# Mutating a minibinder against an Rrf2 family regulator

The target is an Rrf2 family transcriptional regulator (iron-sulfur cluster assembly transcription factor) from Atopobiaceae.

Target sequence: MANMFSTKGMYALRAMADLAVHDGWVSLGDVSERQHISRKYLEQVISLMHKAGYVESLRGKGGGYRLTRKPEDYTLGEILRATEGNLAPAACLSCANESLCPQMESCTTVKVWRDLGKMTSSFLDSKTLADIARQEELPKH

Starting binder: SSSSSSSSAAIRQIDRFIADARNYIRFFKRLLRLGGGDPSIKRLIRALEKALRKLIRLRRRLNSSSDDDDDDDDDDDD

Structure prediction before any mutation:
Amino acid sequence: MANMFSTKGMYALRAMADLAVHDGWVSLGDVSERQHISRKYLEQVISLMHKAGYVESLRGKGGGYRLTRKPEDYTLGEILRATEGNLAPAACLSCANESLCPQMESCTTVKVWRDLGKMTSSFLDSKTLADIARQEELPKH
Amino acid sequence: SSSSSSSSAAIRQIDRFIADARNYIRFFKRLLRLGGGDPSIKRLIRALEKALRKLIRLRRRLNSSSDDDDDDDDDDDD
């Protein structure tokens, strides 16, 4: 379902952004508390990032996770592909063999969706983790 | 008389696209909050919202047996 696609991706971005703004090794417990993501779900997300080589781990007390690159060296697209696989909206519908009309390629609905998919992918590949990983700017008192 | 399955397939496709568009708009609105109001995210959300409105209009036409022009007549507020 498309719903799972959005939630897991967002949690991956939030977890990676959290690692980007904290020094040293960051425990999953701390990320879980700060981001309000369950430990179990966060472990799934972090496992995908580790498998992709985007984070490294240190076992034991005082250990945790940290980024393997600078925040500006990750695109949002690559992080989302590591969690979601496919960034195109409604990609499964674009390959449907159901014929609505003889001009499926020129159908306004399909064209709109294809164009948005290209725009969405291009946008996510143009943005980096650094662009969304910001410390809270605390207002002056 | 035998065209009802074509209409049903078209309705299912449009309903799928509407659901996906709503989901993507929700996702990028959350990203906008995380990214501090980035104008490029706002532009993408506007494009998705425009596509959603178009899909809803198409969906309404498929369900309606009449072509009602009131929506296209003078809906321009500005």
């Amino acid at each position: 379902m498309a719903n799972m696609f959005s939630t897991k991706g967002m949690y991956a971005l939030r977890a990676m952004a959290d690692l980007a703004v904290h020094d040293g090794w960051v425990s999953l417990g701390d990320v879980s508390e700060r981001q309000h993501i369950s430990r179990k779900y966060l472990e799934q997300v972090i496992s995908l990032m580790h498998k992709a080589g985007y984070v490294e781990s240190l076992r034991g007390k005082g250990g945790g996770y940290r980024l393997t690159r600078k925040p500006e060296d990750y695109t949002l697209g690559e992080i989302l592909r590591a969690t979601e696989g496919n960034l195109a909206p409604a990609a499964c519908l674009s390959c449907a063999n159901e014929s609505l009309c003889p001009q499926m390629e020129s159908c306004t609905t399909v064209k709109v969706w294809r164009d948005l998919g290209k725009m969405t992918s291009s946008f996510l590949d143009s943005k980096t983790l650094a662009d969304i990983a910001r410390q809270e700017e605390l207002p002056k008192h | 008389s035998s065209s009802s399955s074509s209409s049903s397939a078209a309705i299912r496709q449009i309903d799928r696209f509407i659901a996906d568009a709503r989901n993507y708009i929700r996702f990028f609105k959350r990203l906008l909050r995380l990214g501090g109001g980035d104008p490029s995210i706002k532009r993408l959300i506007r494009a998705l919202e425009k596509a959603l409105r178009k899909l809803i209009r198409l969906r309404r036409r498929l369900n309606s047996s009449s072509d009602d022009d009131d929506d296209d007549d003078d809906d321009d507020d500005d």

All structures and mutation effects described here are computed predictions, not measurements.

## Around the turn between the binder's helices

Problem: Does Leu34 to Phe make this a better binder?

Solution: Yes, it is predicted to. Near the end of the binder's first helix, Leu34 rests against the target's Ile132. Phenylalanine keeps that contact and also reaches the target's Arg14 and Ala17, so the broader ring probably covers surface that leucine leaves open. This variant becomes the parent, the design on which further mutations are made.

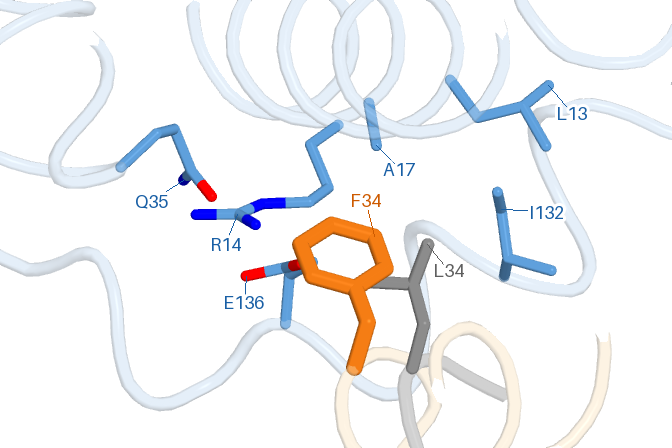
Leu34 to Phe near the target's Arg14, Ala17 and Ile132, with the old side chain gray, the new one orange and target residues blue. Here and below, any dashes link polar atoms that lie close in one sampled model; some don't hold up in repeat predictions, and the text doesn't count them.

Problem: Is binding lost with Phe34 to Ile plus Leu58 to Lys?

Solution: Yes, predicted binding declines. The smaller isoleucine keeps the target's Arg14 but gives up Ala17 and Ile132. On the binder's second helix, Leu58 lies against the target's Thr108, whereas lysine finds no lasting partner. Both mutations remove nonpolar contact, so either could be responsible. The parent stays.

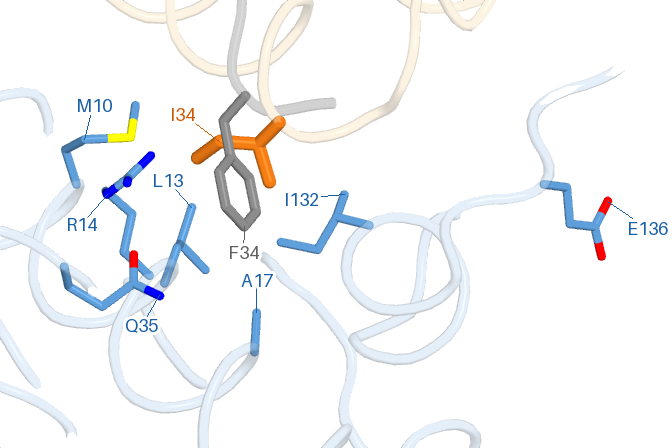
Phe34 to Ile, with the target's Arg14, Ala17 and Ile132.

Problem: What happens to binding if Ser40 is changed to Tyr?

Solution: Predicted binding falls sharply. Ser40, early in the second helix, hydrogen bonds to the target's Lys127; tyrosine leans on the target's Phe123 instead. Distant contacts shift too, and the binder's Asn23 loses its hydrogen bond to the backbone of the target's Phe5. The ring may alter how the whole binder sits. Ser40 is kept.

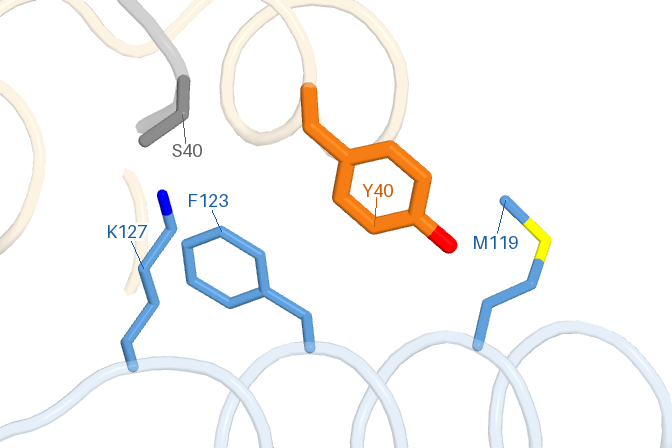
Ser40 to Tyr, with the target's Met119, Phe123 and Lys127.

Problem: Does Ser40 to Phe strengthen the binder's hold on the target?

Solution: No, the modelled hold is much weaker. Phenylalanine likewise trades the bond to the target's Lys127 for contact with Phe123, and the binder's Asn23 again loses its hydrogen bond. Since rings with and without a hydroxyl fare alike, this site seems to suit a small polar side chain. The parent is unchanged.

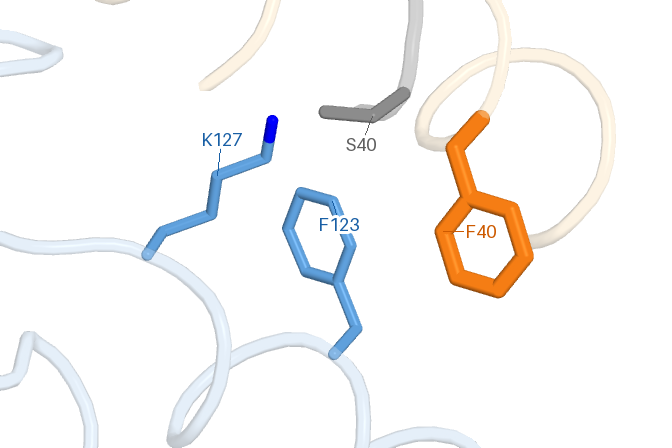
Ser40 to Phe, with the target's Phe123 and Lys127.

Problem: Plainly put, does Gly36 to Leu help or harm binding?

Solution: It harms predicted binding badly. Gly36, in the loop joining the helices, only grazes the target's Gln135. Leucine reaches the target's Asp131 and Ile132, but the binder's Asn23, Tyr24 and Phe34 lose their contacts with the target's Phe5, Leu116 and Ala17, respectively. Glycine allows backbone angles that leucine resists, and this turn may depend on them. Gly36 stays.

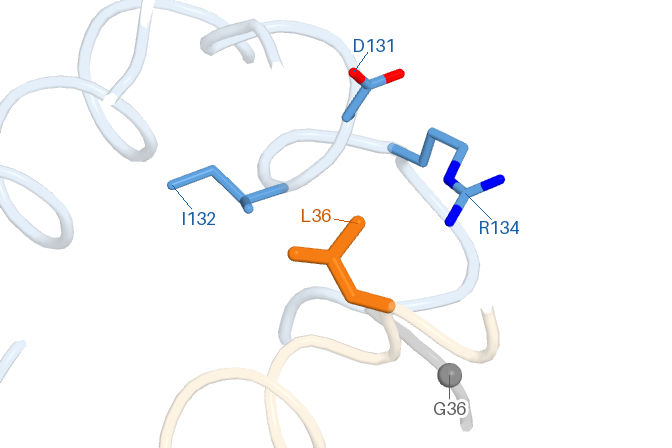
Gly36 to Leu beside the target's Asp131, Ile132 and Arg134, with the old binder laid onto the new pose.

## Along the helical faces

Problem: Does Asp20 to Ser, together with Lys54 to Glu, leave affinity intact?

Solution: Yes, predicted affinity is about the same. On the first helix, serine meets the target's Trp113 as aspartate does. On the second, Lys54 lies against the target's Val112, which glutamate only brushes. Neither original charge appears essential, although opposing effects could cancel. The variant is not carried forward.

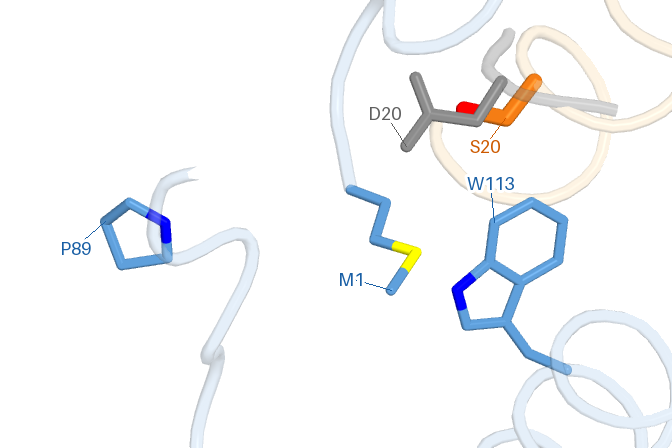
Ser in place of Asp20, with the target's Met1, Pro89 and Trp113.

Problem: Does Gln13 to Arg make for a better binder?

Solution: No, it is predicted to be no different. Gln13, early in the first helix, scarcely reaches the target's Val110, while the longer arginine settles against it. A flexible side chain gaining contact at the edge of the interface seems to add little. The parent keeps Gln13.

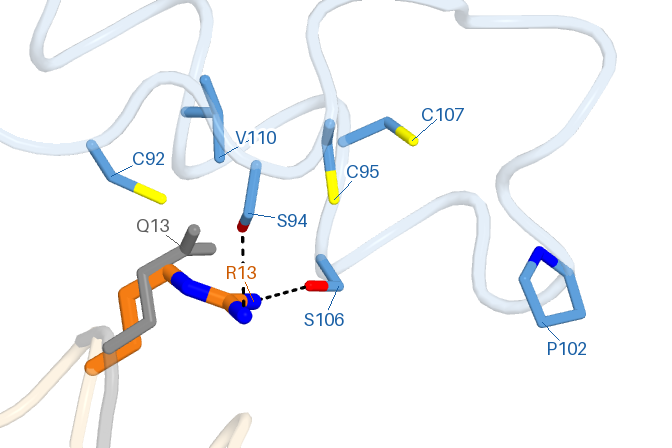
Gln13 to Arg, with the target's Ser106, Cys107 and Val110.

Problem: Is binding lost with Phe17 to Leu and Tyr24 to Phe?

Solution: Yes, computed binding declines. Both positions are on the first helix and stay in touch with the target's Trp113. Leu17 exchanges the target's Thr109 and Val110 for Ala90, while Phe24 keeps the target's Phe5 but loses Leu116 and Thr120. Thinner coverage of this target helix is a plausible cause, though neither mutation is isolated. Both are dropped.

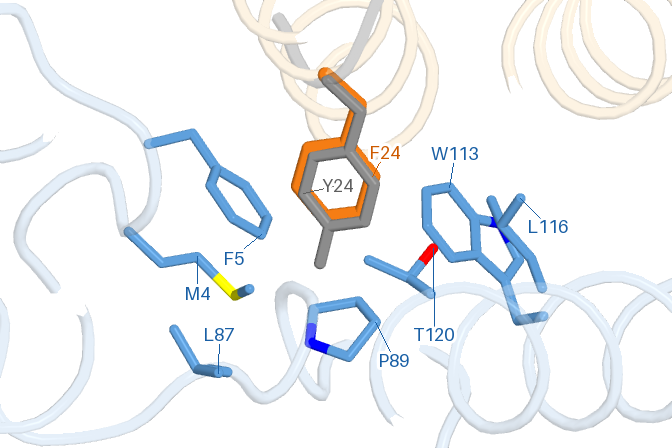
Tyr24 to Phe, with the target's Phe5, Trp113, Leu116 and Thr120.

Problem: What happens to binding when Asp20 becomes Tyr?

Solution: Predicted binding stays put. Tyrosine keeps aspartate's contact with the target's Trp113 and extends to Asn3 and Met4, while the binder's Phe27 loses the target's Leu13. The new partners lie in the target's N-terminal loop, which may be too mobile to reward extra contact. Asp20 remains, though the position looks tolerant.

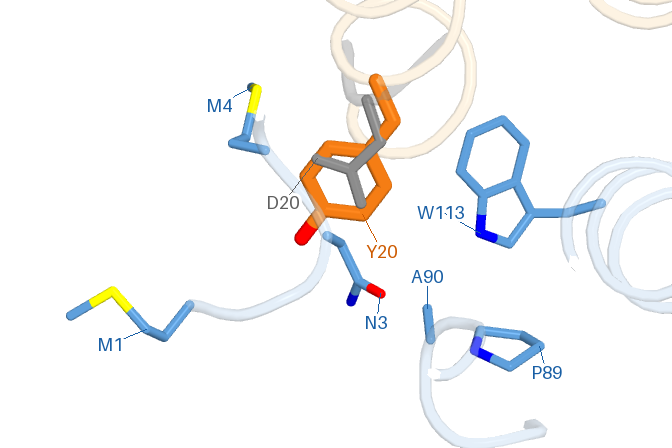
Asp20 to Tyr, with the target's Asn3, Met4 and Trp113.

Problem: Do Ile41 to Val and Lys54 to Tyr strengthen the binder's grip?

Solution: No, the predicted grip is far weaker. On the second helix, valine still meets the target's Phe123, with less bulk than isoleucine, and position 54 switches from the target's Val112 to Thr108. The first helix loses contacts with the target's Phe5, Leu13 and Leu116. The binder may be seated differently, but the contacts do not reveal which mutation is responsible. The parent stands.

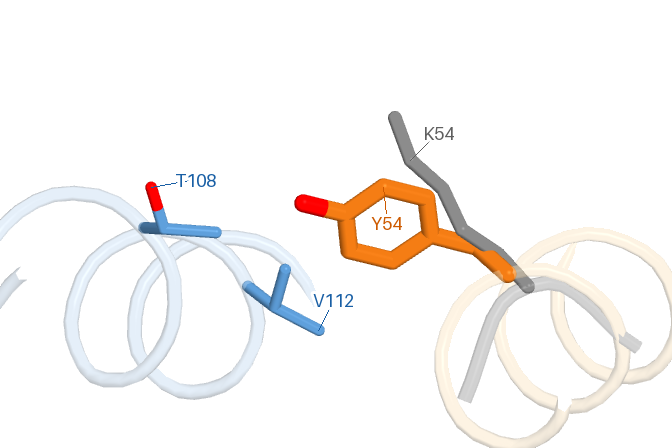
Lys54 to Tyr, with the target's Thr108 and Val112.

## The middle and end of the first helix

Problem: In plain terms, does Leu31 to Ile with Phe34 to Trp help or harm binding?

Solution: The pair is predicted to harm it. Position 31 moves from the target's Ile132 to Met10 and Leu13, while tryptophan has the same partners as phenylalanine: the target's Arg14, Ala17 and Ile132. The contacts offer no clear explanation. The larger ring may crowd the site, or isoleucine, which branches close to the backbone, may fit the helix less well. Neither is kept.

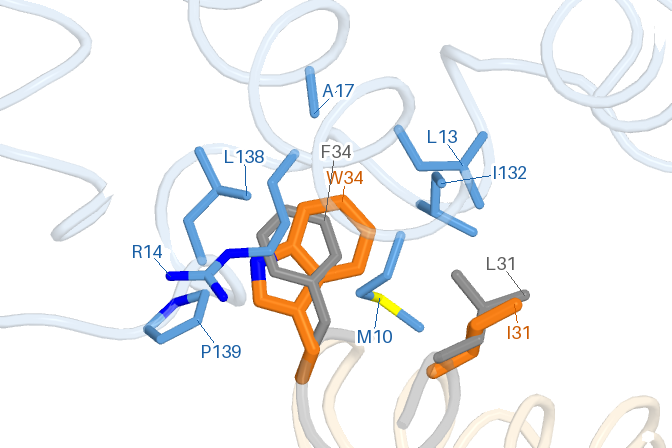
Leu31 to Ile and Phe34 to Trp, with the target's Met10, Leu13, Arg14, Ala17 and Ile132.

Problem: Does affinity remain intact with Phe27 to Asp and Leu31 to Phe?

Solution: No, predicted affinity drops steeply, and the variant cannot be placed reliably on the target. In the parent, Phe27 nestles among the target's Phe5, Gly9, Met10, Leu13 and Leu80, and Leu31 meets Ile132. Putting a charge in that nonpolar pocket is probably costly, although added bulk at position 31 could contribute. The parent is retained.

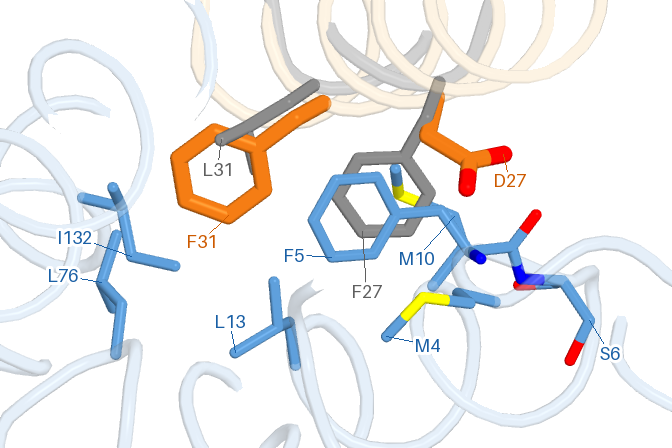
Phe27 to Asp and Leu31 to Phe near the target's Phe5, Met10, Leu13 and Ile132, with the variant laid onto the parent's pose.

Problem: Do Tyr24 to Met and Gly35 to Ala make this a better binder?

Solution: Yes, predicted binding improves. Methionine keeps tyrosine's contacts with the target's Phe5, Leu116 and Thr120, and exchanges Trp113 for Met1. At the end of the helix, Gly35 only skims the target's Gln135, whereas alanine rests on Ile132. Methionine's flexibility could help the fit, and alanine favors a helix more than glycine does, but their shares cannot be separated. This variant is the new parent.

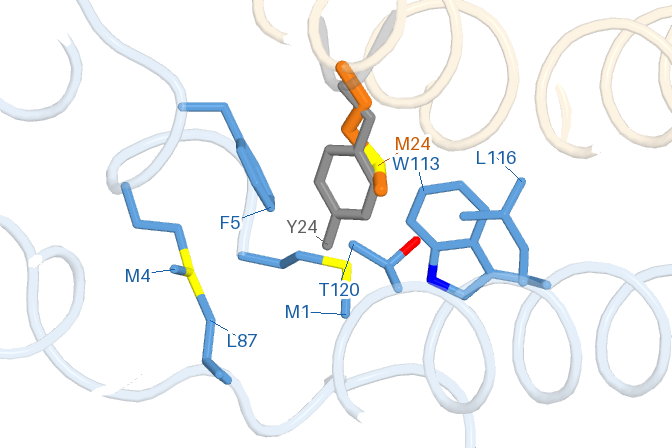
Tyr24 to Met, with the target's Met1, Phe5, Trp113, Leu116 and Thr120.

Problem: Is binding lost with Arg30 to Glu?

Solution: No, predicted binding is preserved. Arg30 lies against the target's Met10, close to the target's similarly charged Arg14. Glutamate keeps the Met10 contact and removes that pairing of positive charges. The repulsion is presumably mild, perhaps because water screens it. The parent keeps Arg30.

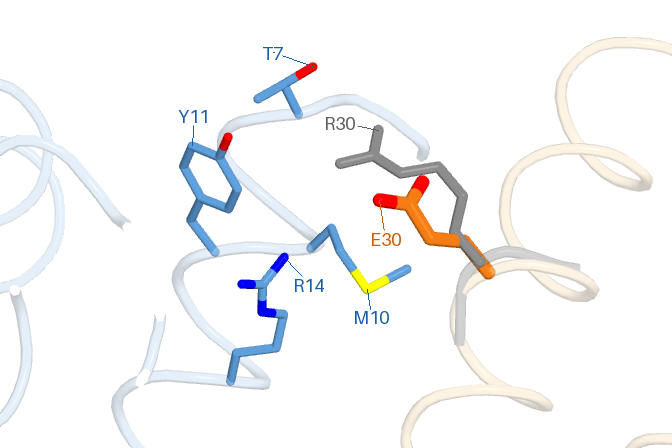
Arg30 to Glu, with the target's Thr7, Met10, Tyr11 and Arg14.

## The N-terminal tail and the paired helices

Problem: What happens to binding if Ser7 is replaced by Leu?

Solution: Modelled binding hardly moves. Position 7 is in the binder's serine-rich tail, and neither side chain makes a stable contact with the target. A nonpolar group presumably offers little without a surface to cover. Ser7 stays.

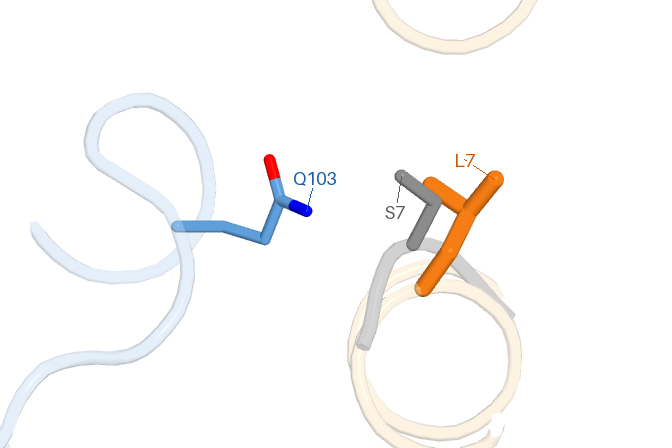
Ser7 to Leu, with the target's Gln103.

Problem: Do Phe27 to Ile and Leu55 to Glu strengthen the binder's hold?

Solution: No, predicted binding is much weaker, with no dependable bound arrangement. In the parent, Phe27 fills the pocket around the target's Phe5, Met10, Leu13 and Leu80, and Leu55 on the second helix touches the target's Val112. Isoleucine may underfill the pocket, and glutamate brings a charge to a nonpolar contact. Either could account for the loss, and both are discarded.

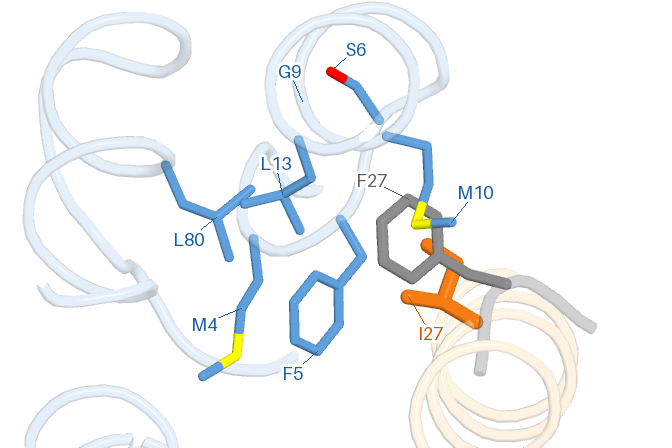
Phe27 to Ile, with the target's Phe5, Gly9, Met10, Leu13 and Leu80.

Problem: Simply put, do Leu48 to Asn and Ala51 to Glu help or harm binding?

Solution: They harm it, by prediction. Both positions are midway along the second helix and touch the target's Leu116 before and after. Asparagine adds a hydrogen bond to the target's Thr120, and glutamate reaches Met119. These gains probably do not repay the cost of shielding polar groups from water against a leucine. The parent is unchanged.

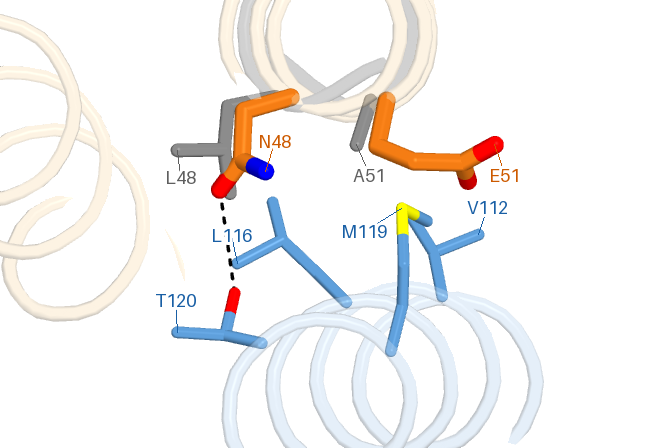
Leu48 to Asn and Ala51 to Glu, with the target's Val112, Leu116, Met119 and Thr120.

Problem: Do Leu44 to His and Ala47 to Lys leave affinity intact?

Solution: Predicted affinity actually increases. On the second helix, histidine keeps leucine's contacts with the target's Met119 and Phe123 and adds a hydrogen bond to Thr120. Lysine touches the target's Met119, as alanine does. A ring that supplies a polar bond while still covering nonpolar surface may explain the gain, but lysine could share the credit. The variant becomes the parent.

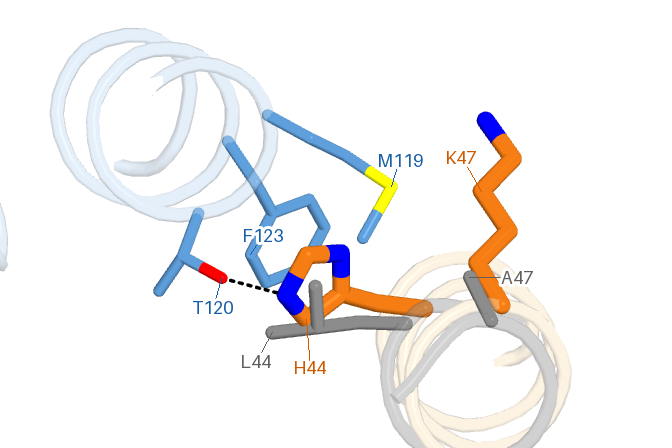
Leu44 to His and Ala47 to Lys, with the target's Met119, Thr120 and Phe123.

Problem: Does Arg30 to Glu make this parent a better binder?

Solution: No, predicted binding is much the same. Both side chains touch the target's Met10, and this time glutamate forms a salt bridge with the target's Arg14. That pairing may do little more than replace interactions with water. Arg30 is kept.

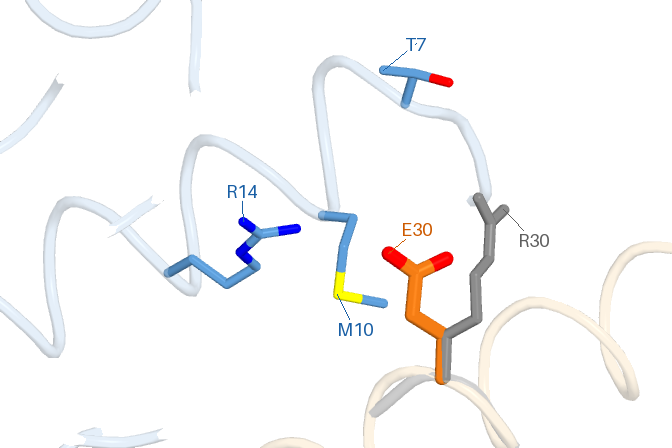
Arg30 to Glu, with the target's Thr7, Met10 and Arg14.

## What this target wants from a binder

The best design carries Leu34 to Phe, Tyr24 to Met, Gly35 to Ala, Leu44 to His and Ala47 to Lys. It is predicted to bind far better than the starting binder, with a confidently modelled interface.

Final sequence: SSSSSSSSAAIRQIDRFIADARNMIRFFKRLLRFAGGDPSIKRHIRKLEKALRKLIRLRRRLNSSSDDDDDDDDDDDD

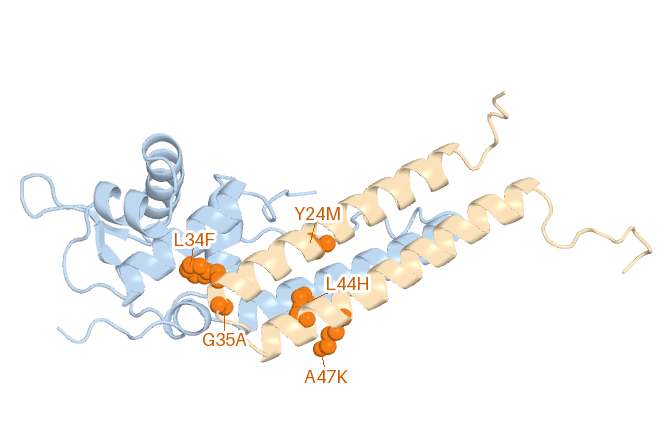
The final complex, with the target pale blue, the binder pale orange and side chains that differ from the start as orange spheres.

The predictions favor a largely nonpolar face on the binder's first helix. Phe27 fills the pocket by the target's Met10, Leu13 and Leu80, Phe17 covers the target's Thr109, Val110 and Trp113, and Phe28, never mutated, meets the target's Phe123 and Leu124. Phenylalanine is favored over leucine at position 34, the only gain traced to a single mutation. Flexible Met24 and small Ala35 are favored as a pair, with Leu31 retained against the target's Ile132.

On the second helix, the predictions favor nonpolar Leu48 and Ala51 over the target's Leu116, with Ile41, Leu55 and Leu58 left in place, though all were tested only in pairs. His44, hydrogen bonded to the target's Thr120, is favored together with Lys47. Gly36 suits the turn, and small, polar Ser40 suits the target's Lys127. The bond from the binder's Asn23 to the backbone of the target's Phe5 looks worth preserving, since several of the weakest variants lose it.

The predictions argue against aromatic rings at binder position 40, leucine at 36 and polar side chains at 48 and 51 together. Both variants that replace Phe27 fare very poorly, though each has a second mutation. The substitutions tried at positions 7, 13, 20 and 30 change little, so an added contact or salt bridge is not enough by itself to raise predicted affinity.